Target, a carboxypeptidase regulatory-like domain-containing protein from Streptomyces: MADEIGAEALIIRGRVRDSLGVALPRAVVTLSGAGGGRHLVKTRSAEDGGFTVIAPTHGEYLLAAFSPQLGSQSVAVRLDGRPVEVEFHIDVPGVPGVVPET

Starting minibinder: SKEEEEELLRLARRAGLSEEDARAVLRAVKEGTTVTVIMANGEPMTFTFDAKDPDAMNHAIAFWQLLVEEMEAAAQ

Predicted structure:
């Protein structure tokens, strides 16, 4: 079996921002199995909102970001041999969801 | 659960919150509201917990666990 997978193959990285695009440092990023539940990995976003999480294996996961001031957002992630990039945009109160501009 | 509540209080106190602020955070998590507390560095911080988030307690615990780990690593 090809179980010796490089660390980059299990990397989930990205940034945590609010719905207005402002970086959110000190947010908590957690990785759980696809159904949620116990946190397998947790880390904190950096000053620029950046984070890196290394998953234990390939597969399906739930990645969540929690900002103390704004709350949380979750996304499903699939790791299948390539790094994944995730951008969080946590809703600012009164501005639910981010709509891409034309 | 009561065990998660005690863990949150323990972690918040280890991170330098007063007992009053630690209990205020716990209440905010349970009620899904906003609270402002004084962090160990003297800066106020506002926490917002969503009543619709079934994982609010887990998020709070994860936040304080990581903060305590960072503080303890810096002390060593």

Every structure and effect described here rests on a computed prediction of the interface, not on measurement.

## Variant 1: V35→P + Q65→E

The first parent, the starting binder, has no reliable pose, so the contacts of its V35 (strand 1) and Q65 (helix 3) are unknown. What does V35→P + Q65→E do?

Predicted binding is essentially unchanged, and the parent stays. P35 makes no consistent contact, while E65 forms a salt bridge with target K42. Their separate effects are unresolved.

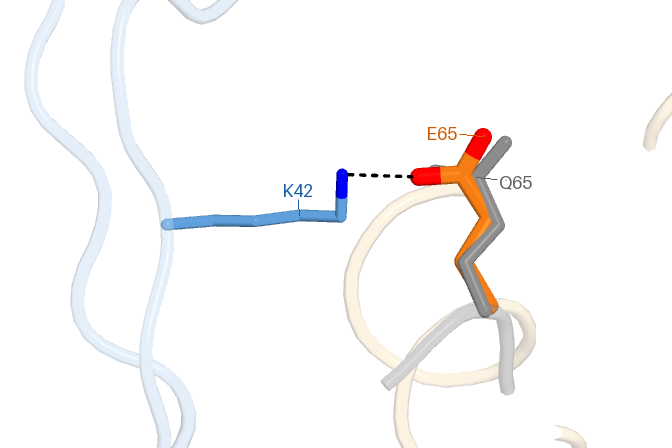
Q65→E beside target K42, with the old side chain gray, the new one orange and the target blue. Each close-up shows one of several predicted models, with close polar atoms joined by dashes; the description keeps to bonds found in a majority of the models.

## Variant 2: F49→W + H59→I

Binder F49 (strand 2) and H59 (helix 3) also lack defined contacts. How does F49→W + H59→I fare?

The pair is predicted to diminish binding and is dropped. This variant has no reliable pose either, so contacts cannot explain why.

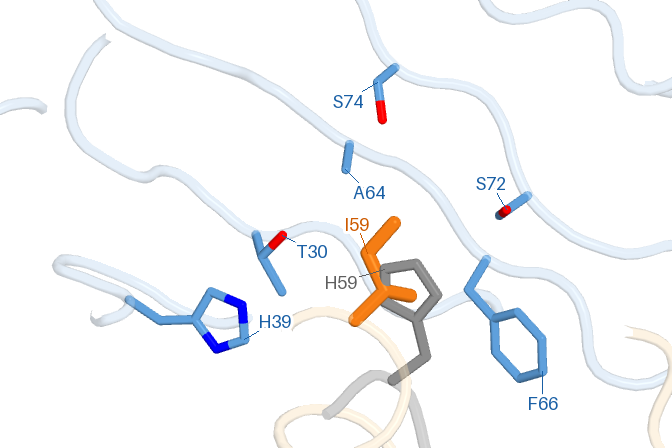
H59→I near target T30, A64, F66 and S72.

## Variant 3: E4→D + D55→Q

In the same parent, E4→D + D55→Q shortens an acid in helix 1 and removes a charge from a loop. What follows?

The variant is predicted to stabilize the complex and becomes the parent. D4 forms a salt bridge with target R38, while Q55 grazes target G36, G37 and H39. The charge pair may help position the binder, but neither mutation is tested alone.

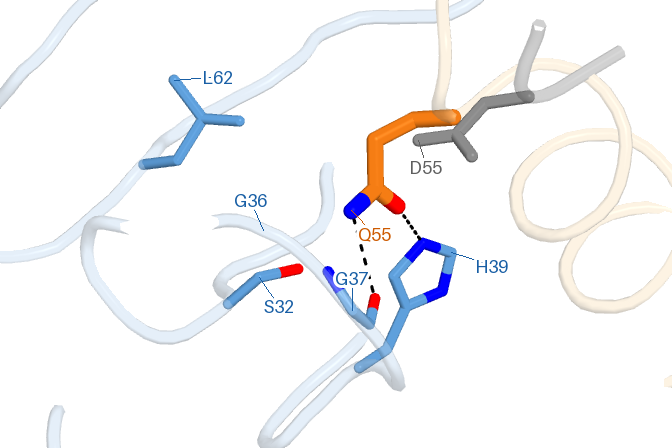
D55→Q among target S32, G36, G37, H39 and L62.

## Variant 4: H59→L

Binder H59 rests against target F66 and S72. What happens with H59→L?

Leucine is predicted to boost binding and is carried forward. It contacts target T30, A64 and F66, a largely nonpolar patch that probably suits it better than polar histidine. Binder F47 also gains contact with target F66, and binder Q55 now hydrogen-bonds to target S32 and leans on target L62.

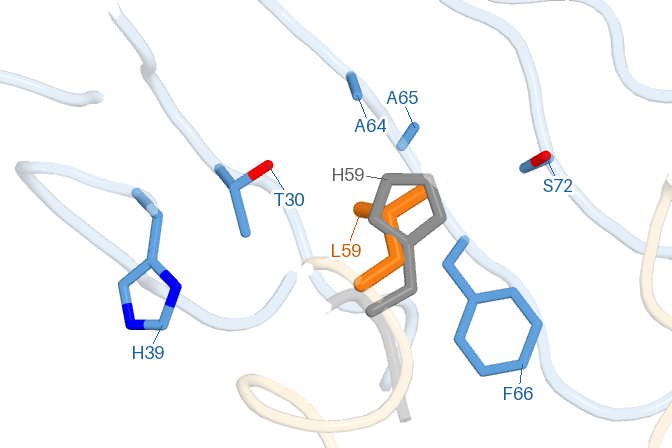
H59→L with target T30, A64, F66 and S72.

## Variant 5: E69→D

On helix 3, binder E69 forms a salt bridge with target K42. What is the effect of E69→D?

It is predicted to destabilize the complex, so E69 stays. Aspartate keeps the charge but makes no lasting contact, probably because it is one carbon shorter. Binder N58 also loses its packing against target G37, and binder Q65 its hydrogen bond to target H39.

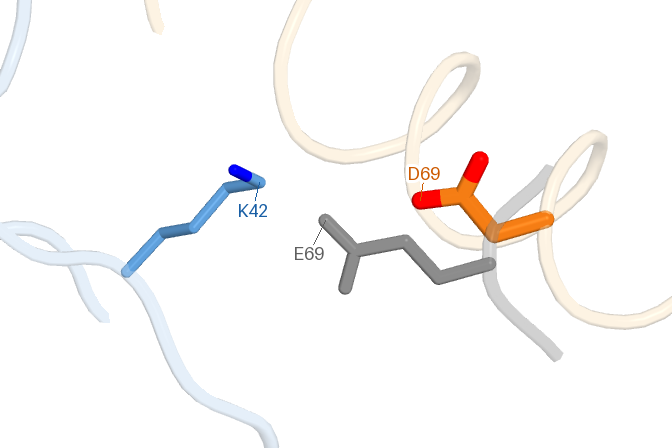
E69→D beside target K42.

## Variant 6: F49→W + Q55→R

Binder F49 touches target F66. Binder Q55 hydrogen-bonds to target S32 and the G37 backbone, and lies against target G36 and L62. How does F49→W + Q55→R compare?

It is predicted to diminish binding sharply and is set aside. No reliable pose remains. Either larger side chain could crowd the interface, and their effects cannot be separated.

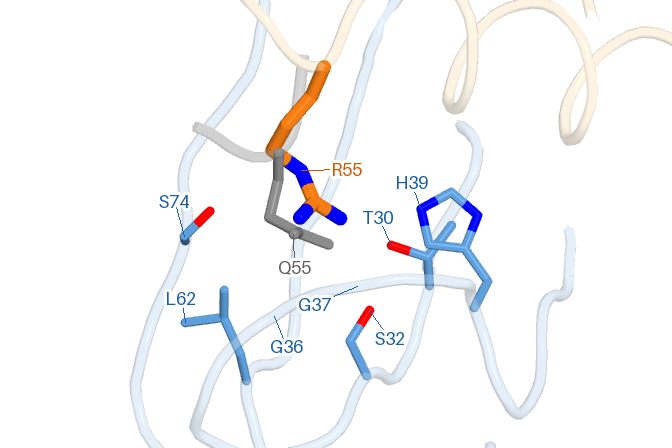
Q55→R near target S32, G36, G37 and L62.

## Variant 7: D4→K + L66→K

Binder D4 pairs with target R38, while L66 on helix 3 sits against target V28, K42, T43 and R44. What comes of D4→K + L66→K?

The complex is predicted to be strongly destabilized, and the parent is kept. The binder can no longer be placed with confidence. Both lysines would face positive target residues, making repulsion a plausible cause.

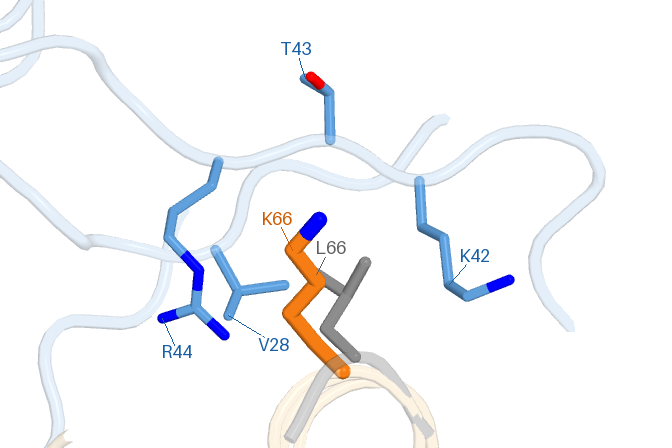
L66→K overlaid on the parent's pose, with target V28, K42, T43 and R44.

## Variant 8: Q55→F

The amide-bearing Q55 of the binder hydrogen-bonds to target S32 and G37. What does Q55→F do?

This mutation is predicted to diminish binding and is not kept. The ring still contacts target G36 and L62 but cannot make those hydrogen bonds, which likely explains the cost. Binder N58 also stops packing against target G37.

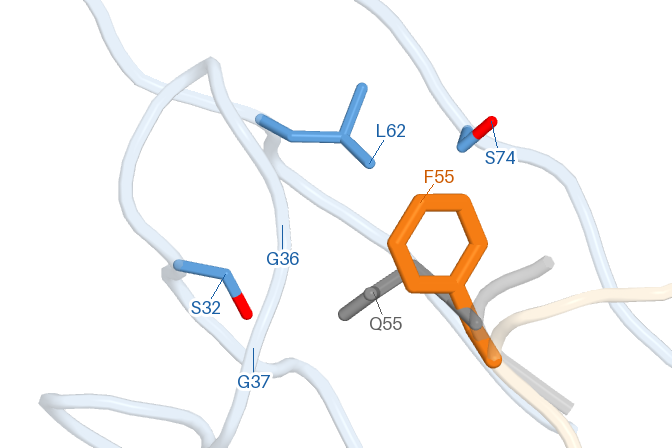
Q55→F among target S32, G36, G37 and L62.

## Variant 9: N58→S + E69→K

On helix 3, binder N58 touches target G37 and hydrogen-bonds to its backbone, while binder E69 pairs with target K42. How does N58→S + E69→K turn out?

It is predicted to destabilize the complex greatly and is discarded. No dependable pose emerges. Serine may fall short of the backbone and lysine may repel target K42, but each mutation's share is unknown.

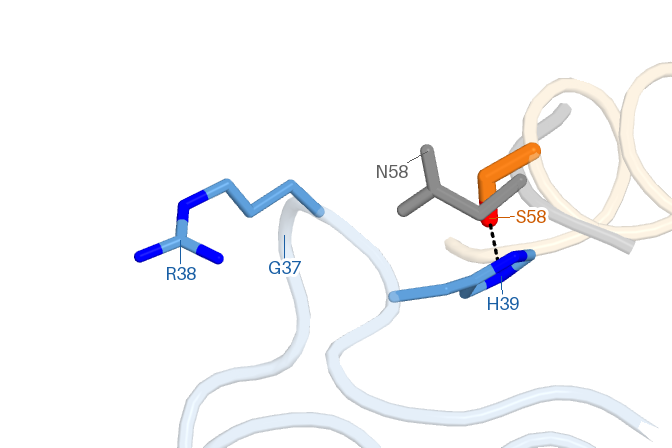
N58→S beside target G37, R38 and H39.

## Variant 10: Q55→H

Q55→H puts a polar ring where the binder's glutamine bonds to target S32 and G37. What is the result?

Histidine is predicted to diminish binding, so glutamine remains. H55 retains only the contact with target L62. Polarity alone seems insufficient, perhaps because the ring cannot match glutamine's reach and geometry.

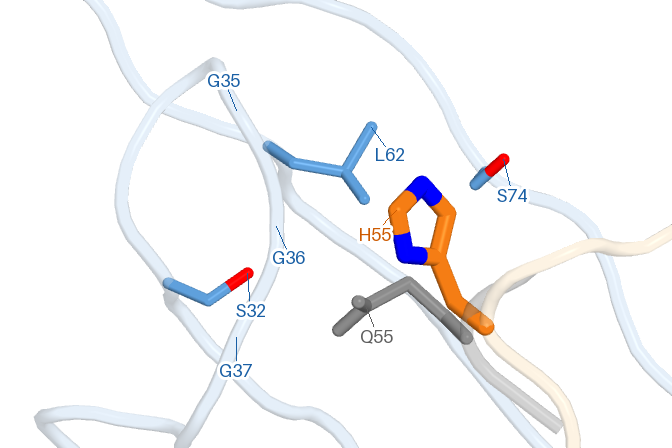
Q55→H with target S32, G36, G37 and L62.

## Variant 11: F63→Q + L66→D

Binder F63, on helix 3, nestles against target V28, F66 and P68, and binder L66 against target V28 and K42 through R44. What follows from F63→Q + L66→D?

Predicted binding is greatly diminished, and the parent stands. The pose becomes uncertain. Two polar replacements probably strip away the hydrophobic cover around target V28, though neither is assessed separately.

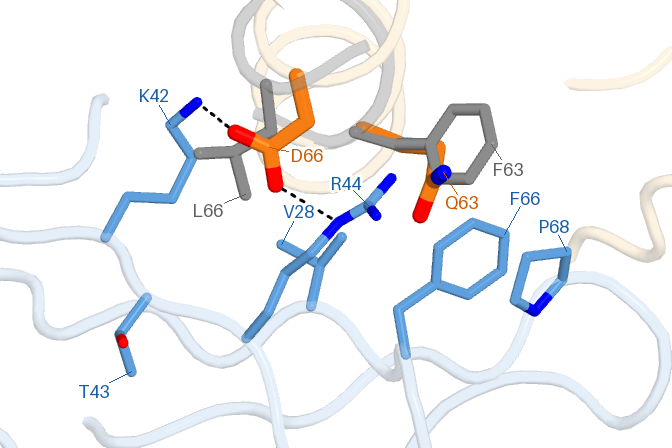
F63→Q + L66→D near target V28, K42, R44, F66 and P68.

## Variant 12: E70→F

Binder E70, on helix 3, makes a salt bridge with target R44. How does E70→F fare?

The swap is predicted to destabilize the complex and is dropped. Phenylalanine lies against target R44, and binder Q65 gains a hydrogen bond to target K42, but these apparently do not repay the lost charge pair.

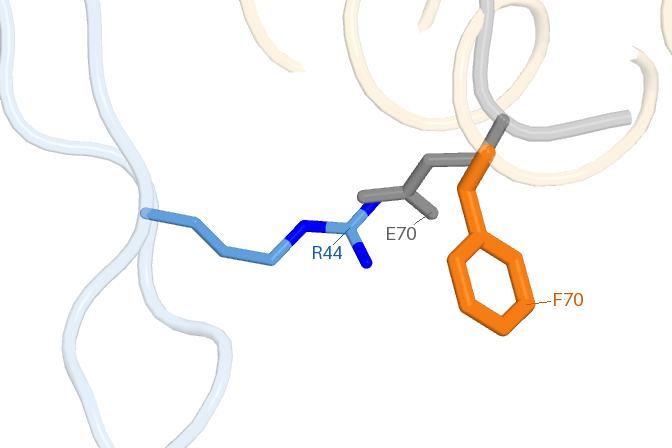
E70→F beside target R44.

## Variant 13: L66→I

Binder L66 covers target V28, K42, T43 and R44. What happens when L66→I moves its branch point?

Predicted stability is about the same, and leucine is retained. Isoleucine keeps all those contacts except R44, suggesting that either branched hydrophobic residue can serve here.

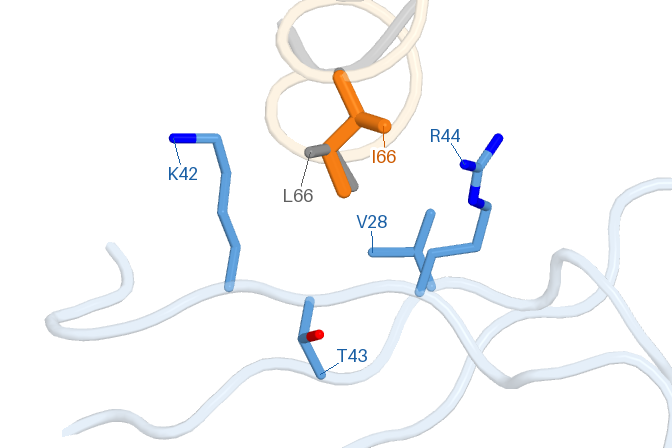
L66→I with target V28, K42, T43 and R44.

## Variant 14: Q55→Y

Q55→Y brings a hydroxyl-bearing ring to the binder position that bonds to target S32 and G37. What is its effect?

Tyrosine is predicted to diminish binding and is not adopted. Like phenylalanine, it contacts target G36 and L62 without either hydrogen bond, and binder N58 loses its packing against target G37. The hydroxyl apparently cannot stand in for the amide.

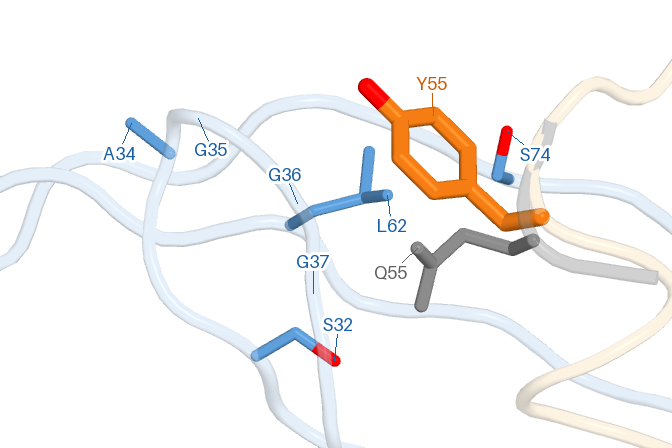
Q55→Y among target S32, G36, G37 and L62.

## Variant 15: Q65→E

Binder Q65 hydrogen-bonds to target H39 and rests against target K42. What does Q65→E do in this parent?

It is predicted to boost binding greatly, giving a new parent. Glutamate keeps both contacts and adds a salt bridge with K42, the likely source of the gain. Binder I61 now meets target H39, and binder Q55 trades target G36 and G37 for A64, while binder N58 loses its G37 packing.

The same mutation brought no net gain in variant 1, where V35→P or the different parent may have masked it.

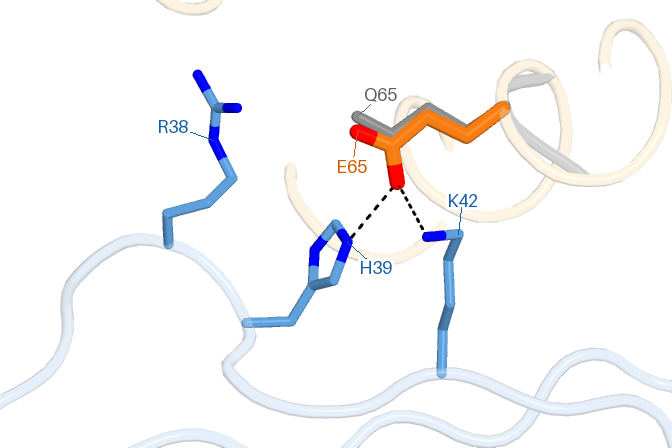
Q65→E near target R38, H39 and K42.

## Variant 16: I61→W

On helix 3, binder I61 leans on target H39. How does I61→W compare?

Tryptophan is predicted to destabilize the complex severely, so isoleucine stays. The ring contacts target R38 instead, and binder D4 loses its salt bridge to that arginine. The added bulk probably disturbs this target loop, outweighing new hydrogen bonds to its backbone from binder Q55 and N58.

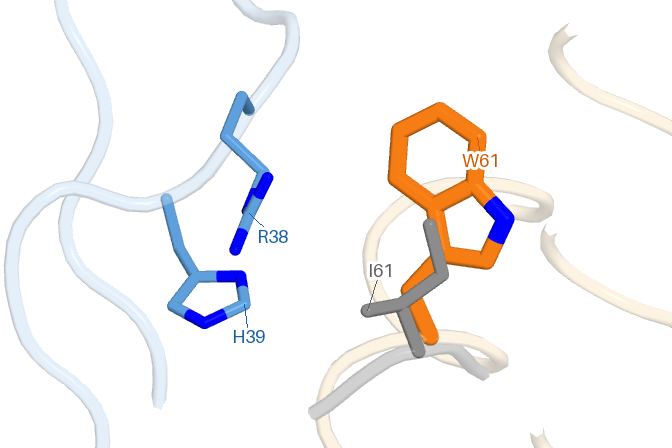
I61→W beside target R38 and H39.

## Variant 17: D53→G + E65→D

Binder loop residue D53 hydrogen-bonds to target S72 and S74, while binder E65 engages target H39 and K42. What comes of D53→G + E65→D?

The pair is predicted to diminish binding steeply and is rejected. G53 has no steady contact, and D65 keeps the K42 salt bridge but loses H39. Binder Q55 also lets go of target S32, and binder I61 and A62 of target H39. New bonds from binder D50 to target S72 apparently cannot compensate. Either mutation, or both, could be responsible.

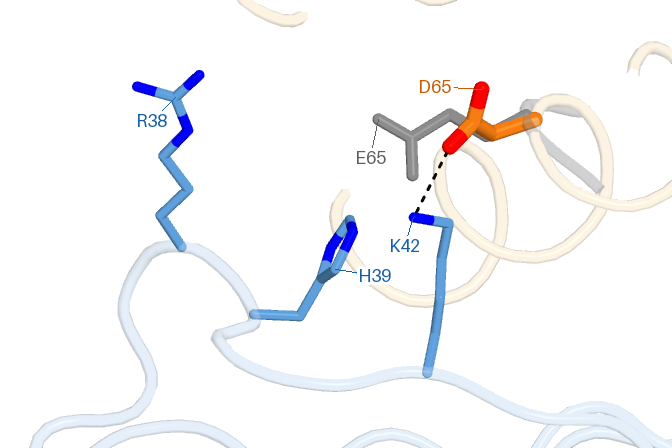
E65→D with target R38, H39 and K42.

## Variant 18: L59→V + L67→E

On helix 3, binder L59 contacts target T30, A64, A65 and F66, while binder L67 only brushes target R44. What does L59→V + L67→E do?

The variant is predicted to stabilize the complex and is carried forward. V59 keeps only the F66 contact, and E67 forms a salt bridge with R44. That bridge may outweigh the reduced packing, but neither mutation is isolated.

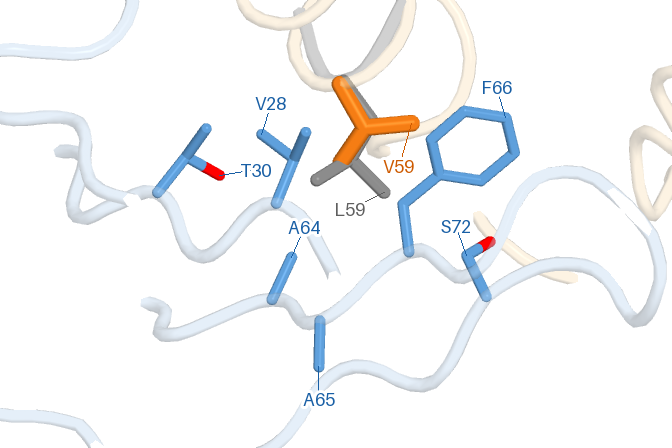
L59→V near target T30, A64, A65 and F66.

## The best design and what the target favors

The best design carries E4→D + D55→Q + H59→V + Q65→E + L67→E and is predicted to bind far better than the start, in a confidently modelled pose.

Its sequence: SKEDEEELLRLARRAGLSEEDARAVLRAVKEGTTVTVIMANGEPMTFTFDAKDPQAMNVAIAFWELEVEEMEAAAQ

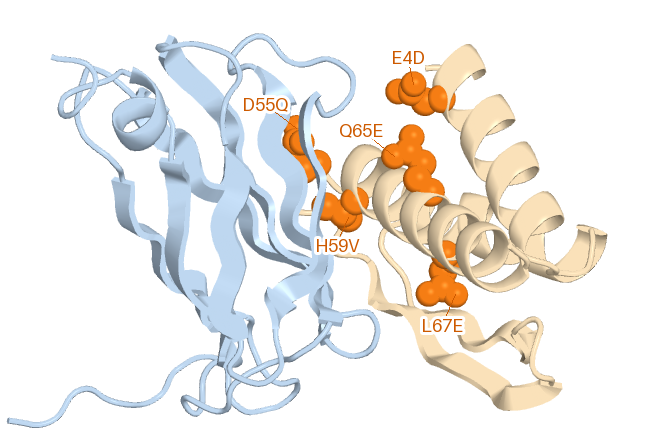
The whole complex, with the target pale blue, the binder pale orange and side chains that differ from the start as orange spheres.

The predictions favor a hydrophobic center, with binder F47, F49, V59, F63 and L66 covering target V28, F66 and P68. Leucine or valine appears suitable at position 59, and leucine or isoleucine at 66.

Around it, they favor acids facing the target's basic residues: binder D4 with target R38, E65 and E69 with target K42, E67 with target R44, and E70 with target R26 and R44. Glutamate's reach seems to matter at 69 and possibly at 65. Hydrogen bonds complete the interface, from binder Q55 to target S32, D53 to target S72 and S74, and T48 and N58 to the target backbone.

The predictions disfavor rings at binder position 55, tryptophan at 61, aspartate at 69 and phenylalanine at 70. Paired mutations also caution, less conclusively, against tryptophan at 49, glycine at 53, polar residues at 63 and 66, and lysines facing the target's positive charges.